User: The target is bacterial ribosome-binding factor A.

Target sequence: MRQNRPYKRTDRVSKQILEILCEILIRHIDLNYLGFVTFTSVQISPDLRNARVYYSILNPSKSWQQINDEINSHRKAFKKFMSPKLHLKNIPDLRFYRDERMEYGDRISKLFRDLELGDHDTEHR

Starting nanobody, numbered sequentially along its chain: AVQLQASGGGFVQPGGSLRLSCAASGFTFSGYPMNWFRQAPGKEREFVSEITKRGLDTYYADSVKGRFTISRDNSKNTVYLQMNSLRAEDTATYYCAKDKSNPGSSTIEFYWGQGTQVTVSS

Structure prediction before any mutation:
């Protein structure tokens, strides 16, 4: 027996926020001076007031901490552009996090080039 | 069962320092980010700091940035909060927290530890 189950509300809202933020990154807030920035996923609190936005970056121009501080310095601007597109009573506060999963891909590429299993064994990025 | 034991609180004068510790057990500590939150009387619990599983990235509330430093020792299953230049506004119960969220989860949830009291008073 098939059952229609409602989507978890956080699943719907997190996907909607991700789509909106990707659009804002293309049309309104240029982060290309930091590298090629991509938003990869969103997690949201059950009360819908706080959101974690995960990003990846290719060819970073600064240290990871500097990039993270710089992206987070735009969190209020992202919230402002998101507000009219997100039909919620309260617009979630944003915090941007490095997506560590992309570092795994970089390590695999380095491994094929260098064949250095020692670096692989000592770091899980 | 997840267990988080925070310690190191106490009384300190304004401008003083404290170091909080949180010993963790019941999960693979090195696989998870760890957090500090605080709650003053009559206020909601608020975010203080977070450190990623490998310690490569740290995050701070604006009110503590530059004064507090989060760190972790994965060999001891312990997360720390070094608190410098303490102010009366830092008076609160401090909690360490483990992210409960699974990879790919859309929801932010935490396991909470027992709190430790920090009181900043002249």
């Amino acid at each position: 027996m098939r059952q229609n189950r409602p989507y978890k509300r956080t699943d719907r809202v997190s996907k909607q926020i991700l789509e909106i933020l990707c659009e804002i990154l293309i049309r309104h807030i240029d982060l290309n001076y930091l590298g090629f920035v991509t938003f990869t996923s969103v997690q949201i609190s059950p009360d819908l007031r706080n959101a974690r936005v995960y990003y990846s970056i290719l060819n970073p121009s600064k240290s990871w901490q500097q990039i993270n501080d710089e992206i987070n310095s735009h969190r209020k601007a992202f919230k402002k552009f998101m507000s009219p597109k997100l039909h919620l009573k309260n617009i979630p506060d944003l915090r941007f996090y490095r997506d560590e999963r992309m570092e795994y891909g970089d390590r695999i590429s380095k491994l094929f080039r260098d064949l250095e299993l020692g670096d692989h064994d000592t770091e899980h990025r | 069962a997840v267990q988080l034991q925070a310690s190191g609180g106490g009384f300190v004068q304004p401008g003083g320092s404290l170091r909080l510790s949180c010993a963790a057990s019941g999960f693979t500590f090195s696989g998870y980010p760890m957090n500090w939150f605080r709650q003053a009387p009559g206020k909601e619990r608020e975010f203080v700091s977070e450190i990623t599983k490998r310690g490569l990235d740290t995050y701070y509330a604006d009110s503590v940035k530059g004064r507090f430093t989060i760190s972790r020792d994965n060999s001891k299953n312990t997360v720390y909060l070094q608190m410098n230049s303490l102010r009366a506004e830092d008076t609160a119960t401090y909690y360490c927290a483990k992210d409960k969220s699974n990879p790919g989860s859309s929801t932010i949830e935490f396991y909470w530890g027992q709190g430790t009291q920090v009181t900043v008073s002249s």

All structures and binding outcomes here are computed, and none has been measured.

The first mutant carries Y59W and I108P. Binder Y59 rests against target Y97 and hydrogen-bonds to R98's backbone. Binder I108 nestles among target Q43, I44, S45, A51 and R52, pairing backbones with I44. Tell me plainly whether these edits help or harm binding.

Model: They harm predicted binding severely, and no reliable pose emerges. Proline in CDR3 lacks the amide hydrogen used in backbone pairing, and tryptophan may crowd CDR2, but either could be responsible.

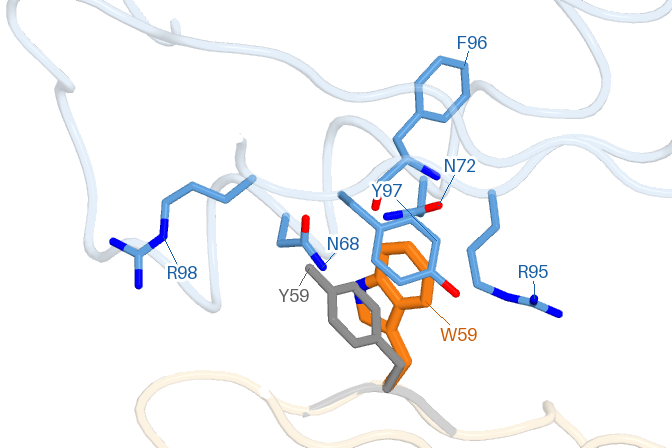
Y59W overlaid on the earlier pose near target Y97 and R98, with the old side chain gray, the new orange and target residues blue. In every panel, a dashed line is a polar contact in that particular model; a bond that most other predictions lack is treated as absent in the text.

User: In CDR2, D57 forms a salt bridge with target R98 but lies near target E100. In CDR3, K100 has no steady contact. With D57I and K100E, would the nanobody be a poorer binder?

Model: No, it is predicted to be a better one, and becomes the template for further edits. I57 leans on target W64 and Q65, while binder E100 finds no steady partner. Binder Y59 and S101 gain hydrogen bonds to the target's F96 backbone and R52, respectively. Trading charge repulsion for nonpolar contact may help, though neither edit is isolated.

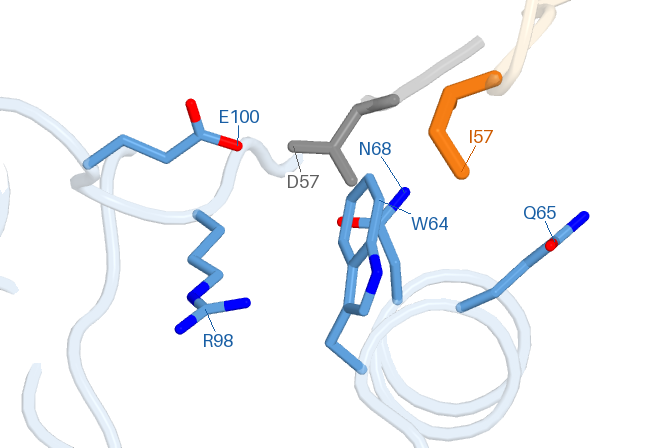
D57I with target W64, Q65, R98 and E100.

User: Next come G31R in CDR1, R54N in CDR2 and S106P in CDR3. Only S106 has steady contacts, touching and hydrogen-bonding to target T10 and D11 and pairing backbones with I44. Might this mutant bind more poorly?

Model: No, it is expected to bind better, and becomes the template. P106 gives up the hydrogen bonds to target T10 and D11 but still sits against both and keeps the I44 pairing. Proline may stiffen the loop in a useful shape, although the other edits could contribute.

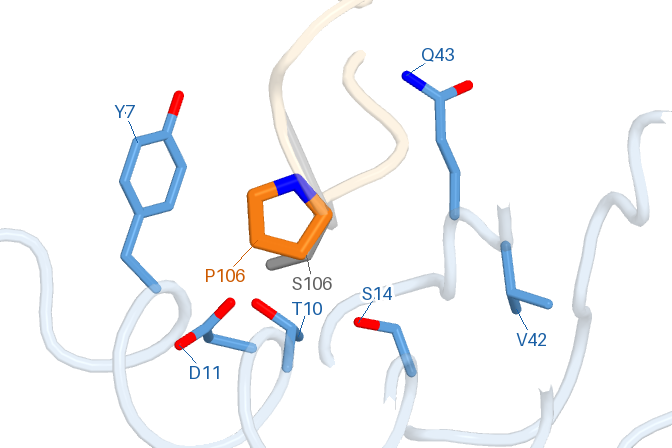
S106P beside target T10 and D11.

User: Binder Y59 now lies against target R95 and Y97 and hydrogen-bonds to N68 and F96's backbone. Beside binder P106, T107 touches target Y7, T10 and P46, hydrogen-bonding to T10. Do Y59L, P106E and T107I help or hurt?

Model: They hurt badly in the prediction, and the pose moves. L59 touches target N72, R95 and Y97 without tyrosine's hydrogen bonds, I107 loses threonine's, and E106 brings negative charge near target D11. Binder S101 also lets go of target R52. Lost polar contacts and repulsion probably outweigh new bonds from binder T58 to target Q65.

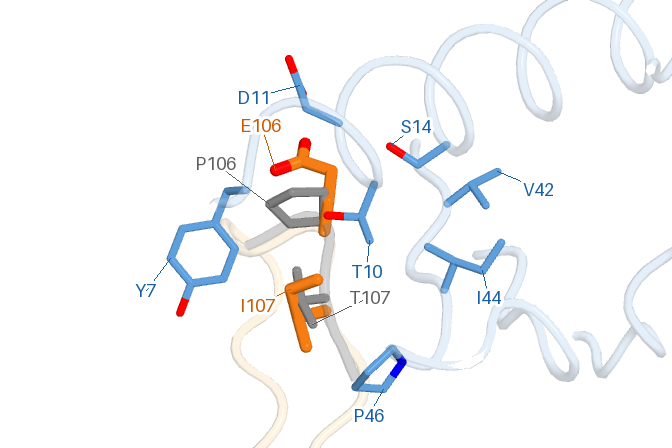
P106E and T107I near target T10, D11 and P46.

User: Y59F removes that tyrosine's hydroxyl, and N102R replaces a CDR3 residue whose backbone bonds to target Q43. True or false: this mutant would outperform the template.

Model: False, it is predicted to underperform. R102 keeps the backbone bond. F59 touches target N68, F96 and Y97 but makes no hydrogen bonds, suggesting that the hydroxyl matters, though arginine may share the blame.

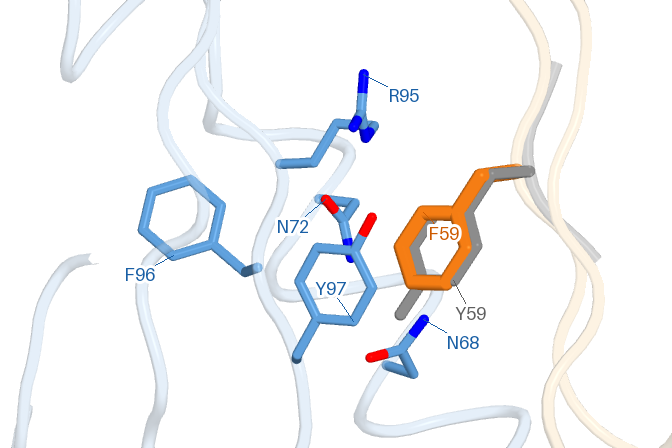
Y59F among target N68, F96 and Y97.

User: Binder N102 bonds to target Q43, and binder I108 fits against target Q43, I44, S45 and R52. Following N102W and I108H, how does binding compare with the template's?

Model: Computed binding is far worse, with no dependable pose to read contacts from. Polar histidine may suit isoleucine's niche poorly, or tryptophan may disturb the loop.

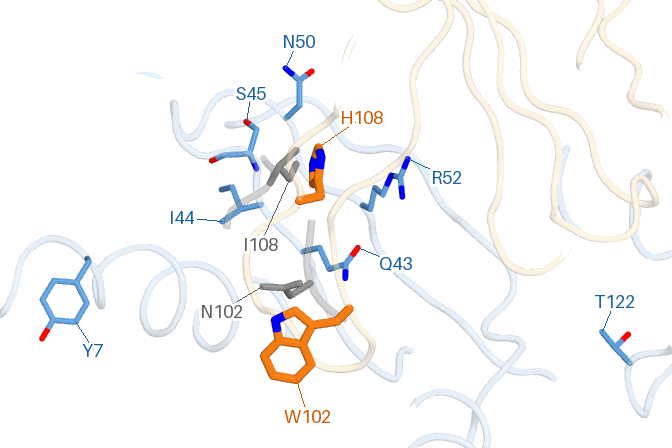
I108H and N102W with target Q43, I44, S45 and R52.

User: I108L puts an isomer in that niche, and Y32R changes a CDR1 residue with no steady contact. Plainly, do they help or harm?

Model: They harm modelled binding. L108 keeps isoleucine's contacts and adds target N50, while target R52 gains a salt bridge from binder E50 and loses its bond to binder S101. The niche may prefer isoleucine's branching, but the contacts don't clearly explain the loss, and Y32R could matter.

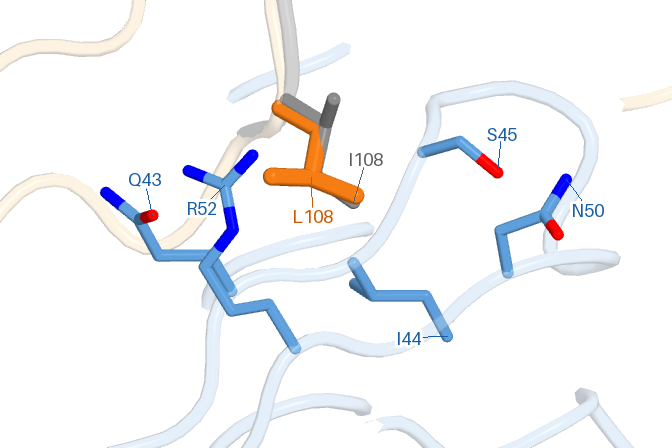
I108L against target I44, N50 and R52.

User: Suppose Y59E and S101P replace the ring lying on target R95 and Y97 and the serine bonded to target R52. Would the binder be poorer?

Model: Yes, much poorer by prediction, and it cannot be placed with confidence. Glutamate offers no aromatic surface and proline no hydroxyl, so two separate footholds may fail together.

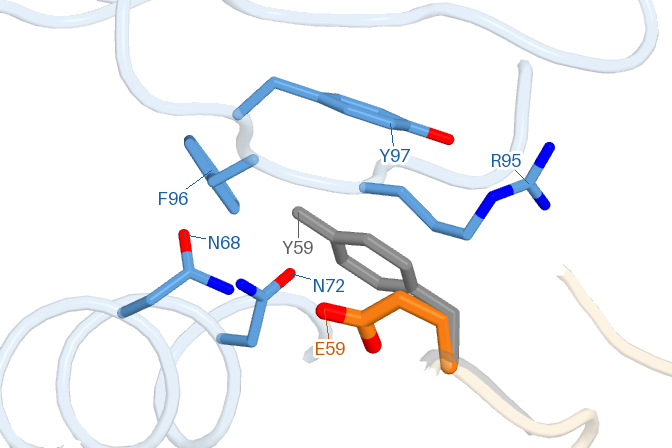
Y59E overlaid on the earlier pose near target R95, F96 and Y97.

User: In CDR3, the backbones of N102 and S105 bond to target Q43, and F110 grazes target R52. Might N102D, S105R and F110W weaken binding?

Model: Yes, far poorer binding is expected. No trustworthy pose results, leaving the cause unclear. The new side chains might disrupt the loop shape that presents those backbone groups.

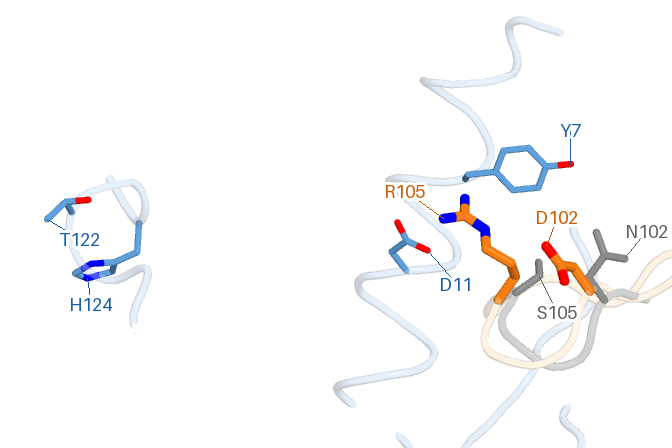
S105R and N102D with target Y7, D11, T122 and H124.

User: Binder S101 bonds to target R52, and binder P106 rests on target T10 and D11. Do S101N and P106L help or hurt?

Model: They hurt predicted binding greatly. N101 loses the bond and only brushes target Y54. L106 leaves target T10 for S14 and K15, keeping D11 and I44, and binder T107 no longer nestles against target T10. Binder I57 also loses target W64. Leucine may displace the loop, compounding the missing serine bond.

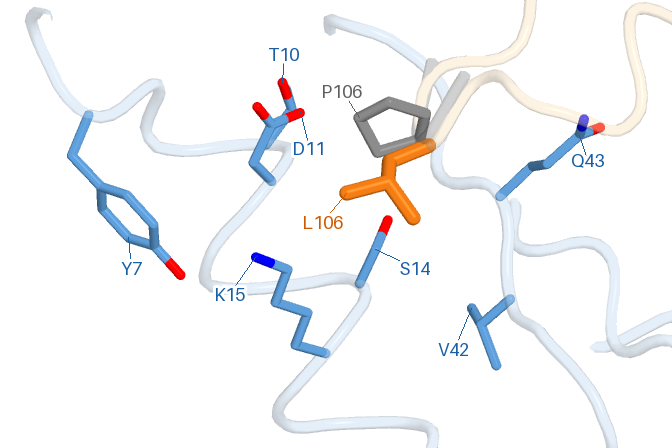
P106L near target T10, D11, S14 and K15.

User: P106W replaces the same proline, and E109Y replaces a CDR3 glutamate hydrogen-bonded to target Y7. True or false: this mutant would beat the template.

Model: False, it is predicted to fall far short. The pose changes, Y109 has no steady contact, and W106 spreads across target D11, S14, K15 and L18, away from T10. Like glutamate and leucine, tryptophan may be too large here, though each comes with other edits.

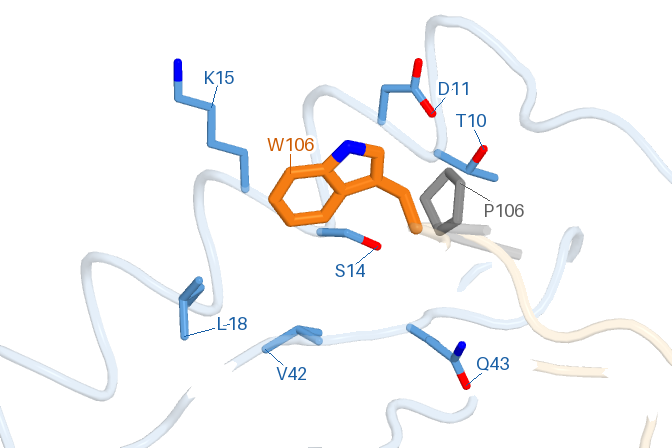
P106W alongside target D11, S14, K15 and L18.

User: In CDR3, P103 lies against target R101, and F110 skims target R52. After P103K and F110W, how does binding compare?

Model: Predicted binding is comparable, so the template stays. K103 only grazes target R101, and W110 remains at the edge of target R52. Both positions seem peripheral enough to tolerate these changes.

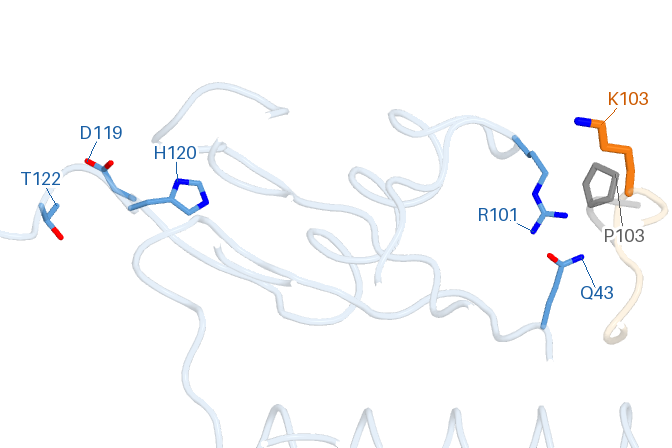
P103K near target Q43 and R101.

User: In CDR2, E50 touches and hydrogen-bonds to target Y97, and K53 brushes target E100. Binder N102 bonds to target Q43. Tell me whether E50D, K53Y and N102Q help or harm.

Model: They harm computed binding. Each new residue keeps its predecessor's contacts, but the nanobody repositions: its I57 loses target Q65, and its Y59 loses the bond to target F96. Perhaps the shorter aspartate reaches target Y97 only by pulling CDR2 out of place.

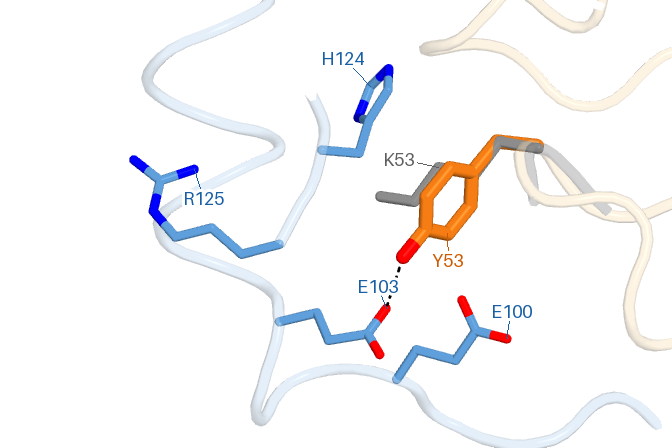
K53Y near target E100, with the old binder overlaid on the new pose.

User: Suppose K53S, I57K and N102P were present, altering the light touch on target E100, the contact with target W64 and Q65, and the residue bonded to target Q43. Would binding be poorer?

Model: Yes, the prediction is much poorer, with an altered pose. S53 has no steady contact, and P102 retains the backbone bond. K57 keeps target W64 and forms a salt bridge with target E100, but loses Q65. Charge may suit this patch less than isoleucine does, or proline may strain CDR3.

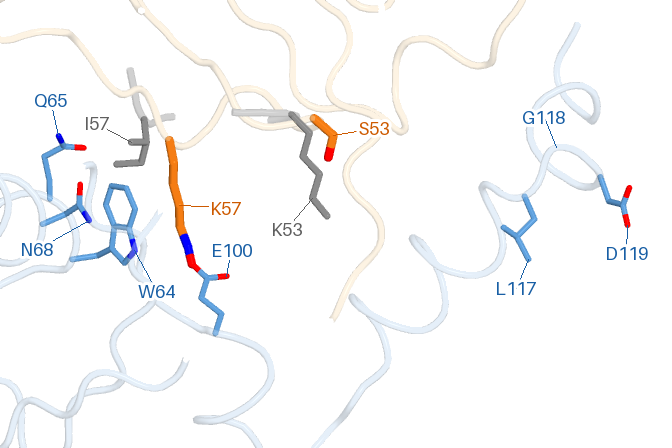
I57K and K53S with target W64, Q65 and E100.

User: P33 in CDR1 has no steady contact, while binder P103 leans on target R101. Might P33M with P103R bind more poorly?

Model: No, better binding is expected, and this becomes the template. M33 reaches target Y97. R103 forms a salt bridge with target D99 while lying against the like-charged target R101, and binder E50 gains a salt bridge to target R52. Flexible methionine against an aromatic ring could explain the gain, as could the charge pairs.

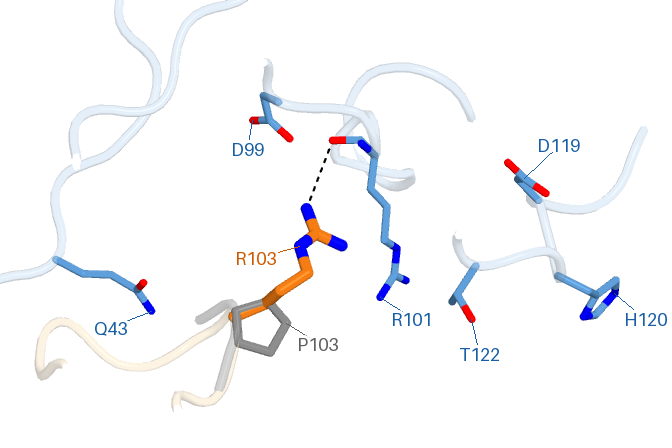
P103R beside target D99 and R101.

User: R31N changes a residue that just reaches target H124, and R103P removes the arginine contacting target D99 and R101. Do they help or hurt?

Model: Neither, by prediction, so the template keeps both arginines. N31 has no steady contact, and P103 merely skims target R101. The salt bridge to target D99 looks dispensable, which points to M33 as the likelier source of the preceding gain.

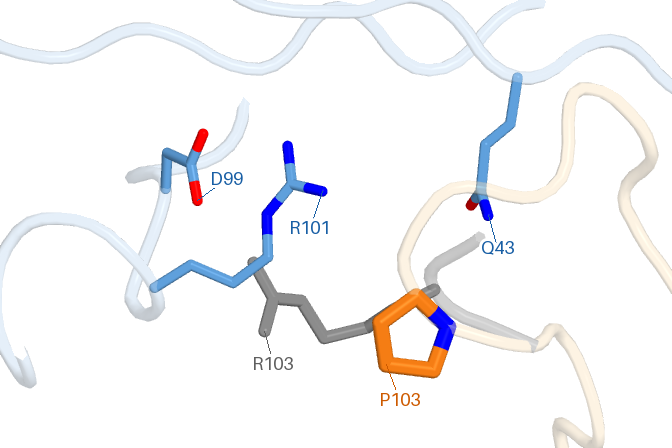
R103P with target Q43, D99 and R101.

User: R31E, Y59F and P106L change the arginine near target H124, the tyrosine bonded to target N68 and F96, and the proline on target T10 and D11. True or false: this mutant would outperform the template.

Model: False, it is predicted to do far worse. E31 has no steady partner, and F59 stays against target R95 and Y97 without hydrogen bonds. L106 again moves toward target S14 and K15, and binder T107 loses its snug contact with target T10. This echoes the earlier mutants at 59 and 106, although their shares cannot be separated.

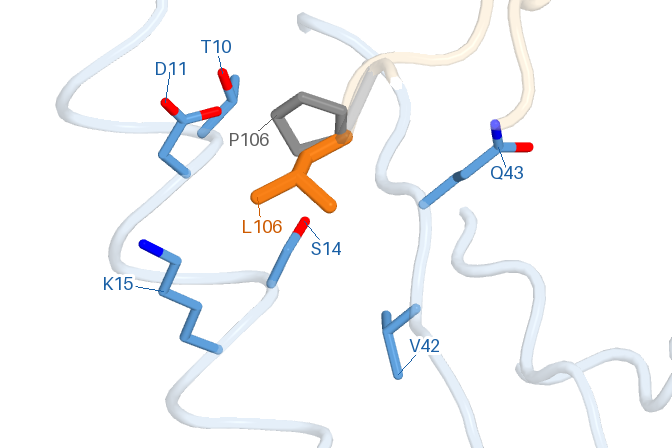
P106L with target T10, D11, S14 and K15.

User: Which design is best overall, and what does this target want from a binder?

Model: The best carries G31R, P33M, R54N, D57I, K100E, P103R and S106P, and is predicted to bind far better than the start, with a confidently modelled interface.

Its sequence: AVQLQASGGGFVQPGGSLRLSCAASGFTFSRYMMNWFRQAPGKEREFVSEITKNGLITYYADSVKGRFTISRDNSKNTVYLQMNSLRAEDTATYYCAKDESNRGSPTIEFYWGQGTQVTVSS

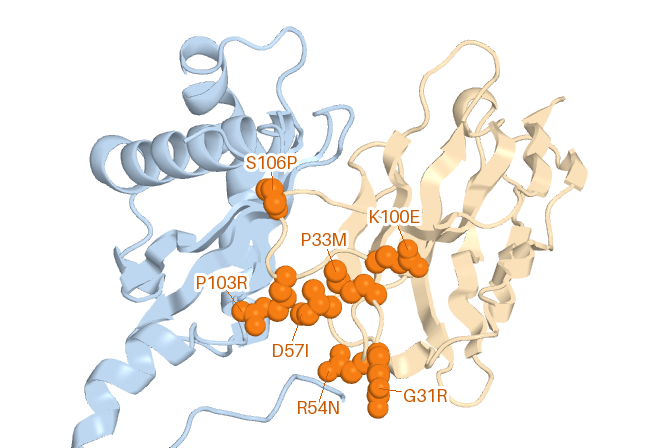
The whole final complex, with the target pale blue, the binder pale orange and side chains that differ from the start as orange spheres.

The predictions favor a CDR3 whose backbone bonds to the target strand at Q43 and I44. Around that pairing they favor compact proline at binder 106 against target T10 and D11, threonine at 107 bonding to target T10, and isoleucine at 108 against the strand. Binder S101, D99 and E50 supply a small hydroxyl side chain and acidic partners for target R52.

Outside CDR3, they favor tyrosine at binder 59, with a ring for target R95 and Y97 and a hydroxyl for N68 and F96's backbone. Nonpolar side chains appear to suit binder 57, against target W64 and Q65, and binder 33, against target Y97. Framework F47 meets target R95, and framework D62 pairs with target R75 and K76, though neither is varied.

Binder positions 31, 103 and 110 seem more forgiving. Since the edits come in groups, individual preferences remain inferences, but the predictions argue against replacing Y59, S101 or I108, putting charge at 57, or placing a large or acidic side chain at 106.